# Reshaping a two-helix minibinder against a diguanylate cyclase

The target is a diguanylate cyclase from a Chloroflexota bacterium, possibly a single domain of it.

Target sequence: MREGRLTRNTLRVLVVEDNPGDVGLVRAALEDSTISFEIDNVTSPKSCRHALESERYDIILLDYSLPGENGLDFLRSISGKKHVPPIIMLTGQGDELIAKDAIRAGASDYCAKGRINSTTLTRAILEALEKARLEAEEERQREEADRRAVTDPLTGLYNRTYLADALEKECRRAKRYGSPLSCLMLDLDDLQDINDKRGHLEGDSVLRQVAIAIGNSVREIDIAARYGGDEFCVLAPETGLEGAMQLAERLRFAVAAMEVRAGSRSARITVSIGVFSPATMNQLRPTTLLDHAETALRKAKLTGKNQVCNYTVPSIGVA

Starting binder, 64 residues: GDGDDDDEQRRENLRRFRVRYRMFRFLIAVYLRKIENGEDPDAEEEMRLVIRDFINWARELFSQ

Backbone model:
């Protein structure tokens, strides 16, 4: 056991209280605790805000009765802000209306000064900290679930569910504003050969590295998604055919220039790309974008791979 | 040609159909949510067009 056996478990407490006697009561209660506390005191809302900008605290004990500003109004002004720890409101003898209002304003708990002792104050602090810990864990889990709902776990690009929503949204937006929109369908050339020769783990590594190259080549407003096993789709708002062909060539070049590492060896891989840029409003449908980009992609595959093809609308029968 | 080429084309057509069908299902789910929530008065017509496009595409795929 080396570095981890010495754990400091001192909690930093900020007491917002202007009455020296009440500060003394809180200090005495915390000093008698089995938990180690480091206590700072400020006497006003202004001093509290300044302290929170320069220091990190585990808990705030906030007096309801402060000079100049109602403690409840101050609580409302700082509650939920970044780096603001849980707040326990301190007040005079048990005013249940103040307690209810404090909780609604964002306080973690309420404590009557007449009932403060080492046991009650320490318990209130630990309960507030545990509540905050659980809430933070729930939020982290929710954020993780949200990411899983919209991204492909292997590549980190958007998934098909997100792509479907983005296709509908961007087609509708392009119709509304008369702006150009382009769809690119990408398929890795000969990835099956890599999987067959080196195993699926090396193929997955190739997919991750290609996805990074795609992500680095697109703009913030572009939507890059994993469409299939070795297929990717890029939806490019405000981009016509010329711009889409330039983007596609940039993507093709970036992939072709990569030295993809798979274990102790390296390999090169290429990508074929199909591009469709609608010329008319009735072509601004998700299914049309996907179909025509896929048709262009098949042409790129059949005519030599490692190239970009655009969809050309047949002159006969096109409205 | 021979039966191997026909089998290979059939497998490729089925692969393409599975990928496109999954995407079609996601698109339909988008439009259904919009209809149920009343978010877009055009959502029902757009969904009808998406369905028509998929059916036409599937007919062409399996006519080859």
């Amino acid at each position: 056991m080396r570095e981890g056996r010495l754990t400091r478990n001192t909690l930093r407490v900020l007491v917002v209280e202007d009455n020296p006697g009440d500060v003394g009561l809180v200090r005495a209660a915390l000093e008698d605790s089995t938990i180690s506390f480091e206590i700072d005191n400020v006497t006003s809302p202004k001093s509290c805000r300044h302290a929170l900008e320069s220091e990190r605290y585990d808990i705030i004990l906030l007096d309801y009765s402060l000079p100049g500003e109602n403690g409840l109004d101050f609580l409302r002004s700082i509650s939920g802000k970044k780096h603001v720890p849980p707040i326990i409101m301190l007040t005079g003898q048990g005013d249940e209306l103040i307690a209810k209002d404090a909780i609604r304003a964002g306080a973690s708990d309420y404590c009557a000064k007449g009932r403060i002792n080492s046991t009650t104050l320490t318990r209130a602090i630990l309960e507030a900290l545990e509540k905050a810990r659980l809430e933070a864990e729930e939020e982290r889990q929710r954020e993780e679930a949200d990411r899983r709902a919209v991204t492909d776990p292997l590549t980190g690009l958007y998934n098909r569910t997100y792509l479907a929503d983005a296709l509908e949204k961007e087609c509708r937006r392009a119709k509304r504003y008369g702006s150009p929109l382009s769809c690119l369908m990408l398929d890795l050339d000969d990835l099956q050969d890599i999987n067959d020769k080196r195993g699926h783990l090396e193929g997955d590594s190739v997919l991750r590295q290609v996805a990074i190259a795609i992500g680095n080549s697109v703009r913030e407003i572009d939507i890059a998604a994993r469409y299939g096993g070795d297929e990717f789709c890029v939806l490019a708002p405000e981009t016509g055919l010329e711009g889409a062909m330039q983007l596609a060539e940039r993507l093709r070049f970036a992939v072709a220039a990569m030295e993809v590492r798979a274990g102790s060896r390296s390999a090169r891989i290429t990508v074929s790309i199909g591009v469709f840029s609608p010329a008319t409003m009735n072509q601004l449908r998700p299914t049309t974008l996907l179909d025509h980009a896929e048709t262009a992609l098949r042409k790129a595959k059949l005519t030599g791979k490692n190239q970009v093809c655009n969809y050309t609308v047949p002159s006969i029968g096109v409205a | 040609g021979d039966g191997d080429d026909d089998d290979e084309q059939r497998r490729e057509n089925l692969r393409r159909f599975r990928v496109r069908y999954r995407m079609f299902r996601f698109l339909i789910a988008v439009y259904l949510r919009k209809i149920e929530n009343g978010e877009d008065p055009d959502a029902e017509e757009e969904m009808r067009l998406v369905i028509r496009d998929f059916i036409n595409w599937a007919r062409e795929l399996f006519s080859q």

None of the binders described here was made or tested in a laboratory; the structures, the contacts and the effects on binding are all computed predictions.

## Helix 1: the Ala164 and Pro286 contact, and the N-terminal end

The first step was Leu27Val, in the middle of the binder's helix 1. The swap was predicted to be deleterious, a plain loss, and the starting design remained the incumbent. Leu27 had rested against Ala164 and Pro286, both in helices of the target. For the valine version the modelling gave no reliable placement, so its contacts cannot be compared. Valine is shorter than leucine, and it may have filled this nonpolar site less well.

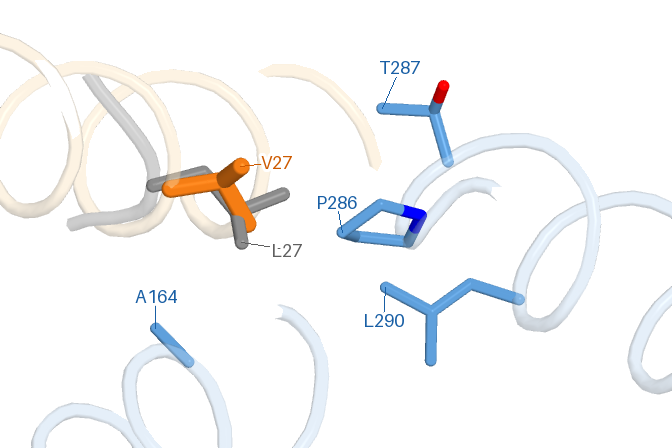
Close-up of Leu27Val with target residues Ala164, Pro286, Thr287 and Leu290; the old side chain is gray, the new one orange and the target's residues blue. Throughout, dashed lines are the polar contacts of just the one model drawn; the discussion ignores those that don't recur across predictions.

Next came Glu8Ala, near the start of helix 1. It was predicted to be neutral, and the incumbent stayed in place. Glu8 had no lasting contact with the target, and neither did Ala8. Removing a negative charge here probably mattered little because the side chain had no partner on the target to lose.

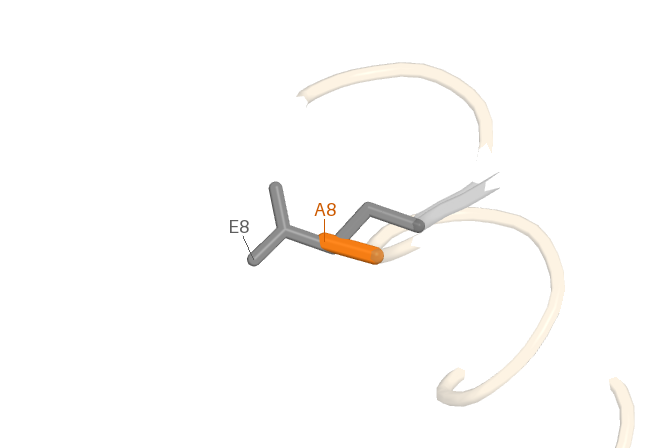
Close-up of Glu8Ala, where no target residue is close enough to be drawn.

## Helix 2 beside Arg285

The following step moved to helix 2 of the binder with Arg52Lys. Predicted affinity was essentially unchanged, and the incumbent was kept. Arg52 had sat near the target's Arg285, two positive charges close together; Lys52 made no lasting contact. Elsewhere, the binder's Arg20 lost its contacts with the target's Asp291 but gained a hydrogen bond to Tyr227, while the binder's Trp57 lost a hydrogen bond to Asp291. Lysine keeps the positive charge, which may be part of why so little changed overall.

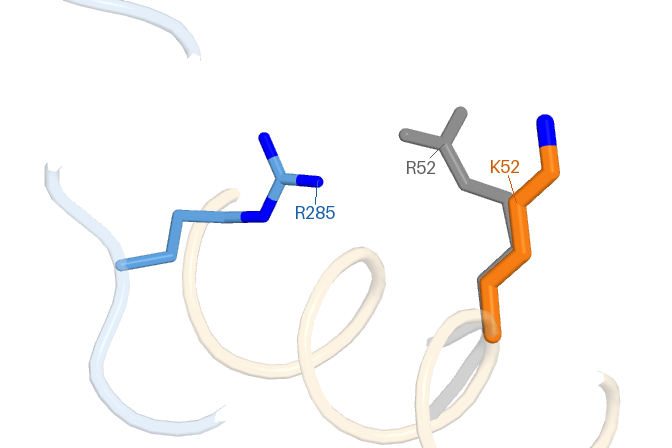
Close-up of Arg52Lys with target residue Arg285.

## Helix 1 facing Arg160

Arg22Glu reversed a charge on helix 1. The swap was predicted to be strongly advantageous, a large gain, and the design carrying Glu22 became the new incumbent. Arg22 had been close to the target's Arg160, another positive charge. Glu22 instead formed a salt bridge with it. Replacing a like-charged neighbor with an oppositely charged one is the likeliest reason for the gain, even though the model also lost two contacts elsewhere: Arg20 with Asp291, and the binder's Val30 with Ala164.

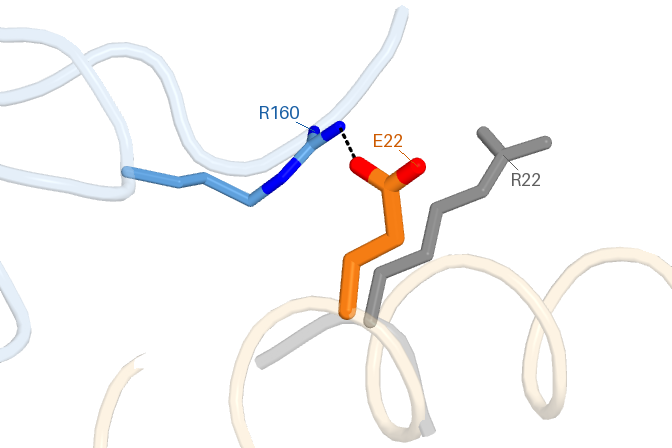
Close-up of Arg22Glu with target residue Arg160.

## Helix 2 between Arg285 and Thr287

With Glu22 in place, Asp53Gln was tried on helix 2. Predicted affinity fell sharply, and the swap was dropped. Asp53 had made a salt bridge with Arg285 and a hydrogen bond to Thr287. Gln53 kept the hydrogen bond to Thr287 and added one to Thr288, but an uncharged side chain cannot form the salt bridge. The binder's Glu46 picked up a salt bridge with Arg285 in the model, yet the prediction was still much poorer. The missing negative charge at position 53 is the probable cause.

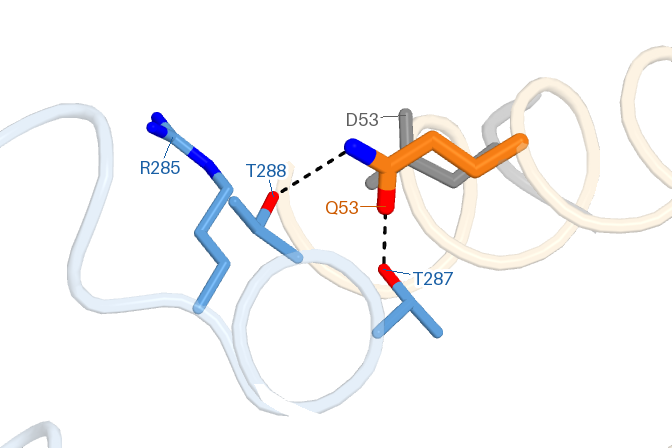
Close-up of Asp53Gln with target residues Arg285, Thr287 and Thr288.

The same position was then given a ring in Asp53His. This too was predicted to be severely damaging, and the incumbent did not change. His53 still touched Thr287, but both the hydrogen bond to that residue and the salt bridge with Arg285 were gone. Histidine carries no negative charge to offer Arg285, so the inference drawn for glutamine fits here as well.

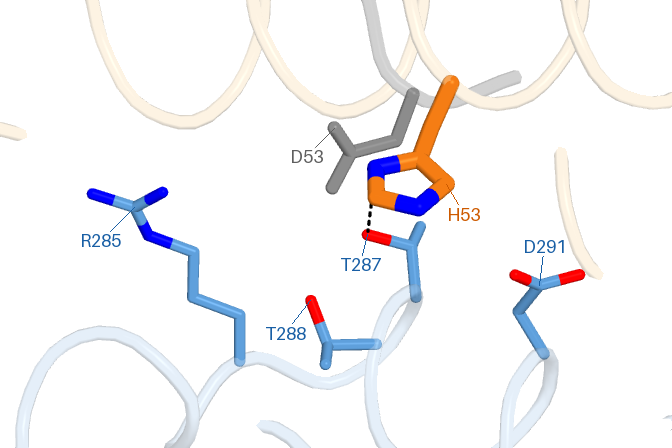
Close-up of Asp53His with target residues Arg285, Thr287, Thr288 and Asp291.

## Helix 1 along Asp165, Arg160 and Glu168

Arg33Lys, on helix 1, was predicted to be tolerated, with no real change in affinity; the incumbent stayed. In the incumbent, Arg33 formed a salt bridge with the target's Asp165, whereas Lys33 showed no lasting contact. Losing an ionic contact without a penalty suggests that this one contributed little to the prediction.

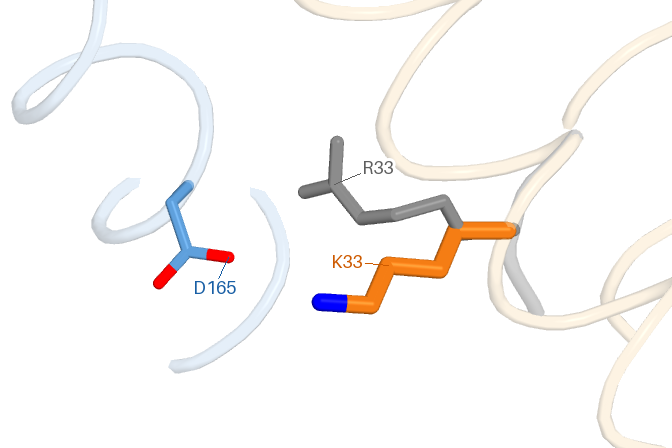
Close-up of Arg33Lys with target residue Asp165.

The step after that was Phe26Leu, again on helix 1. It was predicted to be beneficial, a plain gain, and Leu26 joined Glu22 in the new incumbent. Both side chains lay against Arg160 and Thr161 of the target, so leucine kept the contacts of the larger aromatic ring. Val30 regained its contact with Ala164, while the salt bridge between Glu22 and Arg160 was no longer seen. These mixed changes do not clearly explain the improvement; a smaller nonpolar side chain may simply suit the spot better.

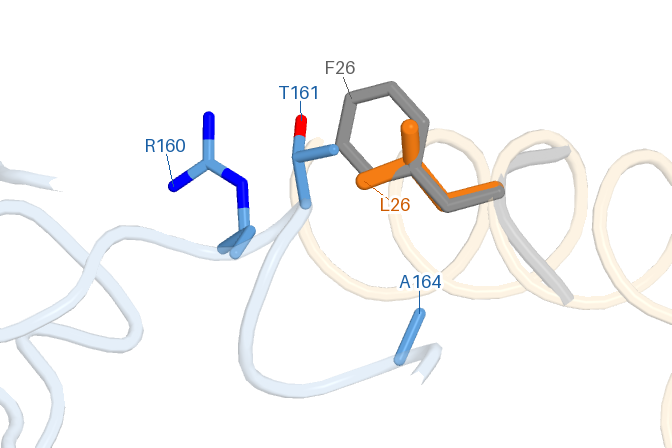
Close-up of Phe26Leu with target residues Arg160, Thr161 and Ala164.

Tyr31Val followed, one helical turn further along. A plain predicted loss resulted, and the swap was not kept. Tyr31 had lain against the target's Glu168; Val31 made no lasting contact with the target. Other contacts shifted too: Glu46 lost its salt bridge with Lys175 and came close to Glu168, a like charge, while Trp57 gained a hydrogen bond to Glu294. Valine is much smaller than tyrosine, and lost reach toward Glu168 is a reasonable, though partial, explanation.

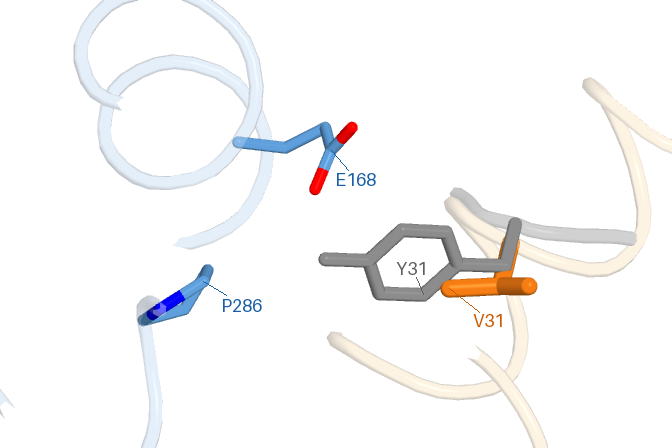
Close-up of Tyr31Val with target residues Glu168 and Pro286.

Near the end of helix 1, Lys34Arg exchanged one positive side chain for another. Predicted affinity held steady, and Lys34 was retained. Both residues touched Glu168, formed a salt bridge with it, and sat near the like-charged Arg172. The shared positive charge probably accounts for the similar result.

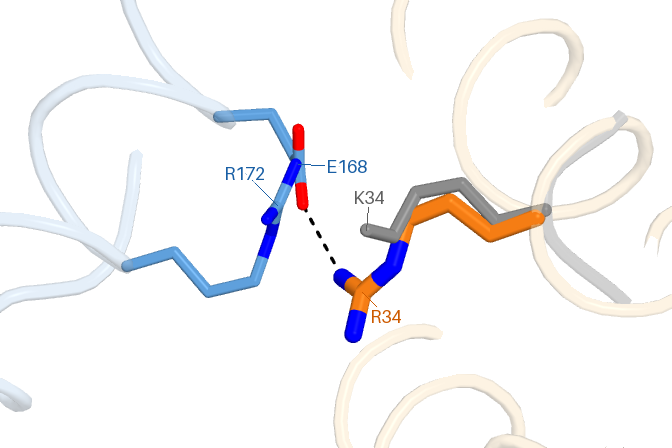
Close-up of Lys34Arg with target residues Glu168 and Arg172.

## Helix 1 from Glu231 to Ala164

Arg15Tyr tested the part of helix 1 that faces Glu231, a residue in a strand of the target. The swap was predicted to make no meaningful difference, and the incumbent stood. Arg15 had formed a salt bridge with Glu231; the side chain of Tyr15 instead made a hydrogen bond to the backbone of Gly229. Arg33 also lost its salt bridge with Asp165. The new polar contact may have made up for the lost ionic one.

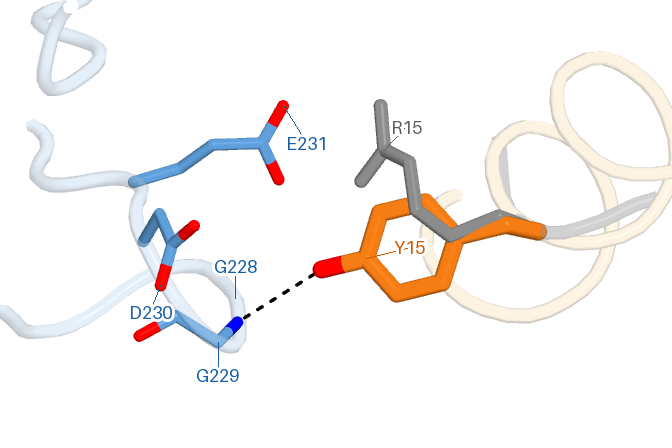
Close-up of Arg15Tyr with target residues Gly228, Gly229, Asp230 and Glu231.

Position 27 was then revisited with Leu27Tyr. This was predicted to be highly deleterious, a large loss, and Leu27 was kept. Tyr27 still touched Ala164 and Pro286, and its side chain even added a hydrogen bond to the backbone of Ala164. Around it, however, the binder's Met23 lost contact with Leu163, and Leu26 moved from Arg160 to Ala164. Tyrosine is bulkier and more polar than leucine, so it may have disturbed its neighbors at a site that leucine fits.

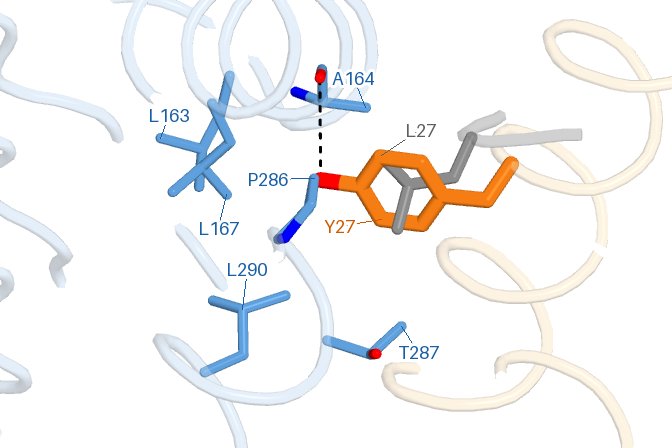
Close-up of Leu27Tyr with target residues Leu163, Ala164, Leu167, Pro286, Thr287 and Leu290.

## Helix 2 at Arg285 and helix 1 at Glu168

Leu49Gly stripped the side chain from a position on helix 2. It was predicted to be neutral, and the incumbent was unchanged. Leu49 had rested against Arg285; Gly49 made only slight contact with Arg285 and Thr287. The leucine side chain therefore seems to have added little to predicted binding.

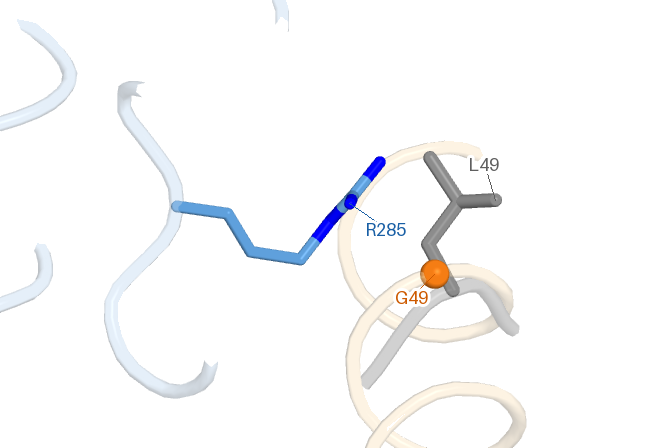
Close-up of Leu49Gly with target residue Arg285.

In the last step, Tyr31His returned to the residue facing Glu168. The swap was predicted to be damaging, a plain loss, and Tyr31 stayed. His31 only grazed Glu168, and the binder's Val50 lost its contact with Arg285. Histidine is aromatic but smaller than tyrosine, so a ring alone does not appear to be enough; as with valine, reduced size may be the problem.

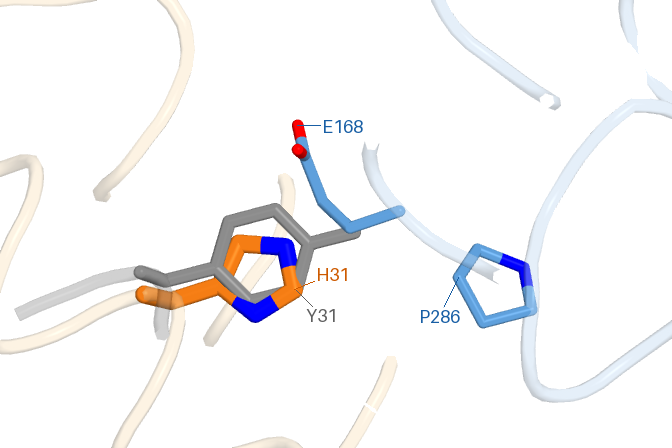
Close-up of Tyr31His with target residues Glu168 and Pro286.

## The final design

The overall best was the incumbent carrying two swaps, Arg22Glu and Phe26Leu, and it was predicted to bind far better than the starting design.

Final binder: GDGDDDDEQRRENLRRFRVRYEMFRLLIAVYLRKIENGEDPDAEEEMRLVIRDFINWARELFSQ

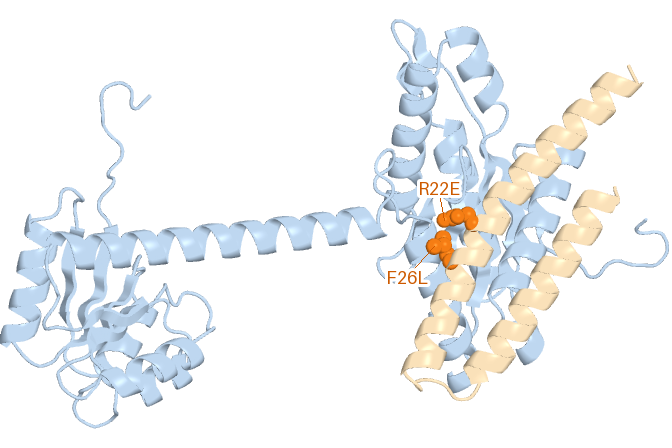
The whole final complex, with the target pale blue, the binder pale orange, and the side chains that differ from the start shown as orange spheres.

## What this target wants from a binder

The predictions favor a helix 1 that matches its neighbors in both charge and size. Facing Arg160, position 22 should be negative: glutamate was strongly preferred to arginine. The benefit may not depend on a fixed salt bridge, since that contact disappeared from the model when Leu26 was introduced. At position 26, against Arg160 and Thr161, leucine was favored over phenylalanine, for reasons the contacts leave open.

Position 27 calls for leucine beside Ala164 and Pro286. Both the smaller valine and the larger, polar tyrosine were predicted to be worse, tyrosine much more so. Position 31 favors tyrosine against Glu168; valine and histidine each brought a loss.

On helix 2, position 53 needs aspartate, which can pair with Arg285 and hydrogen-bond to Thr287. Glutamine kept the hydrogen bond and still fared very poorly, so a polar side chain without the negative charge is best avoided.

Other positions look more forgiving. Position 34 accepted either lysine or arginine near Glu168, and position 15 accepted tyrosine in place of arginine. Lys33, Lys52, Gly49 and Ala8 were also predicted to be neutral, which leaves room to change those sites for other purposes. Not every salt bridge earned its place, nor did relieving every like-charge pair help: losing the Arg33 pairing with Asp165 cost little, and moving Arg52 away from Arg285 gained nothing clear.

Met23, Arg16 and Val30 also touch the target in the final model, but they were never varied, so their importance remains open.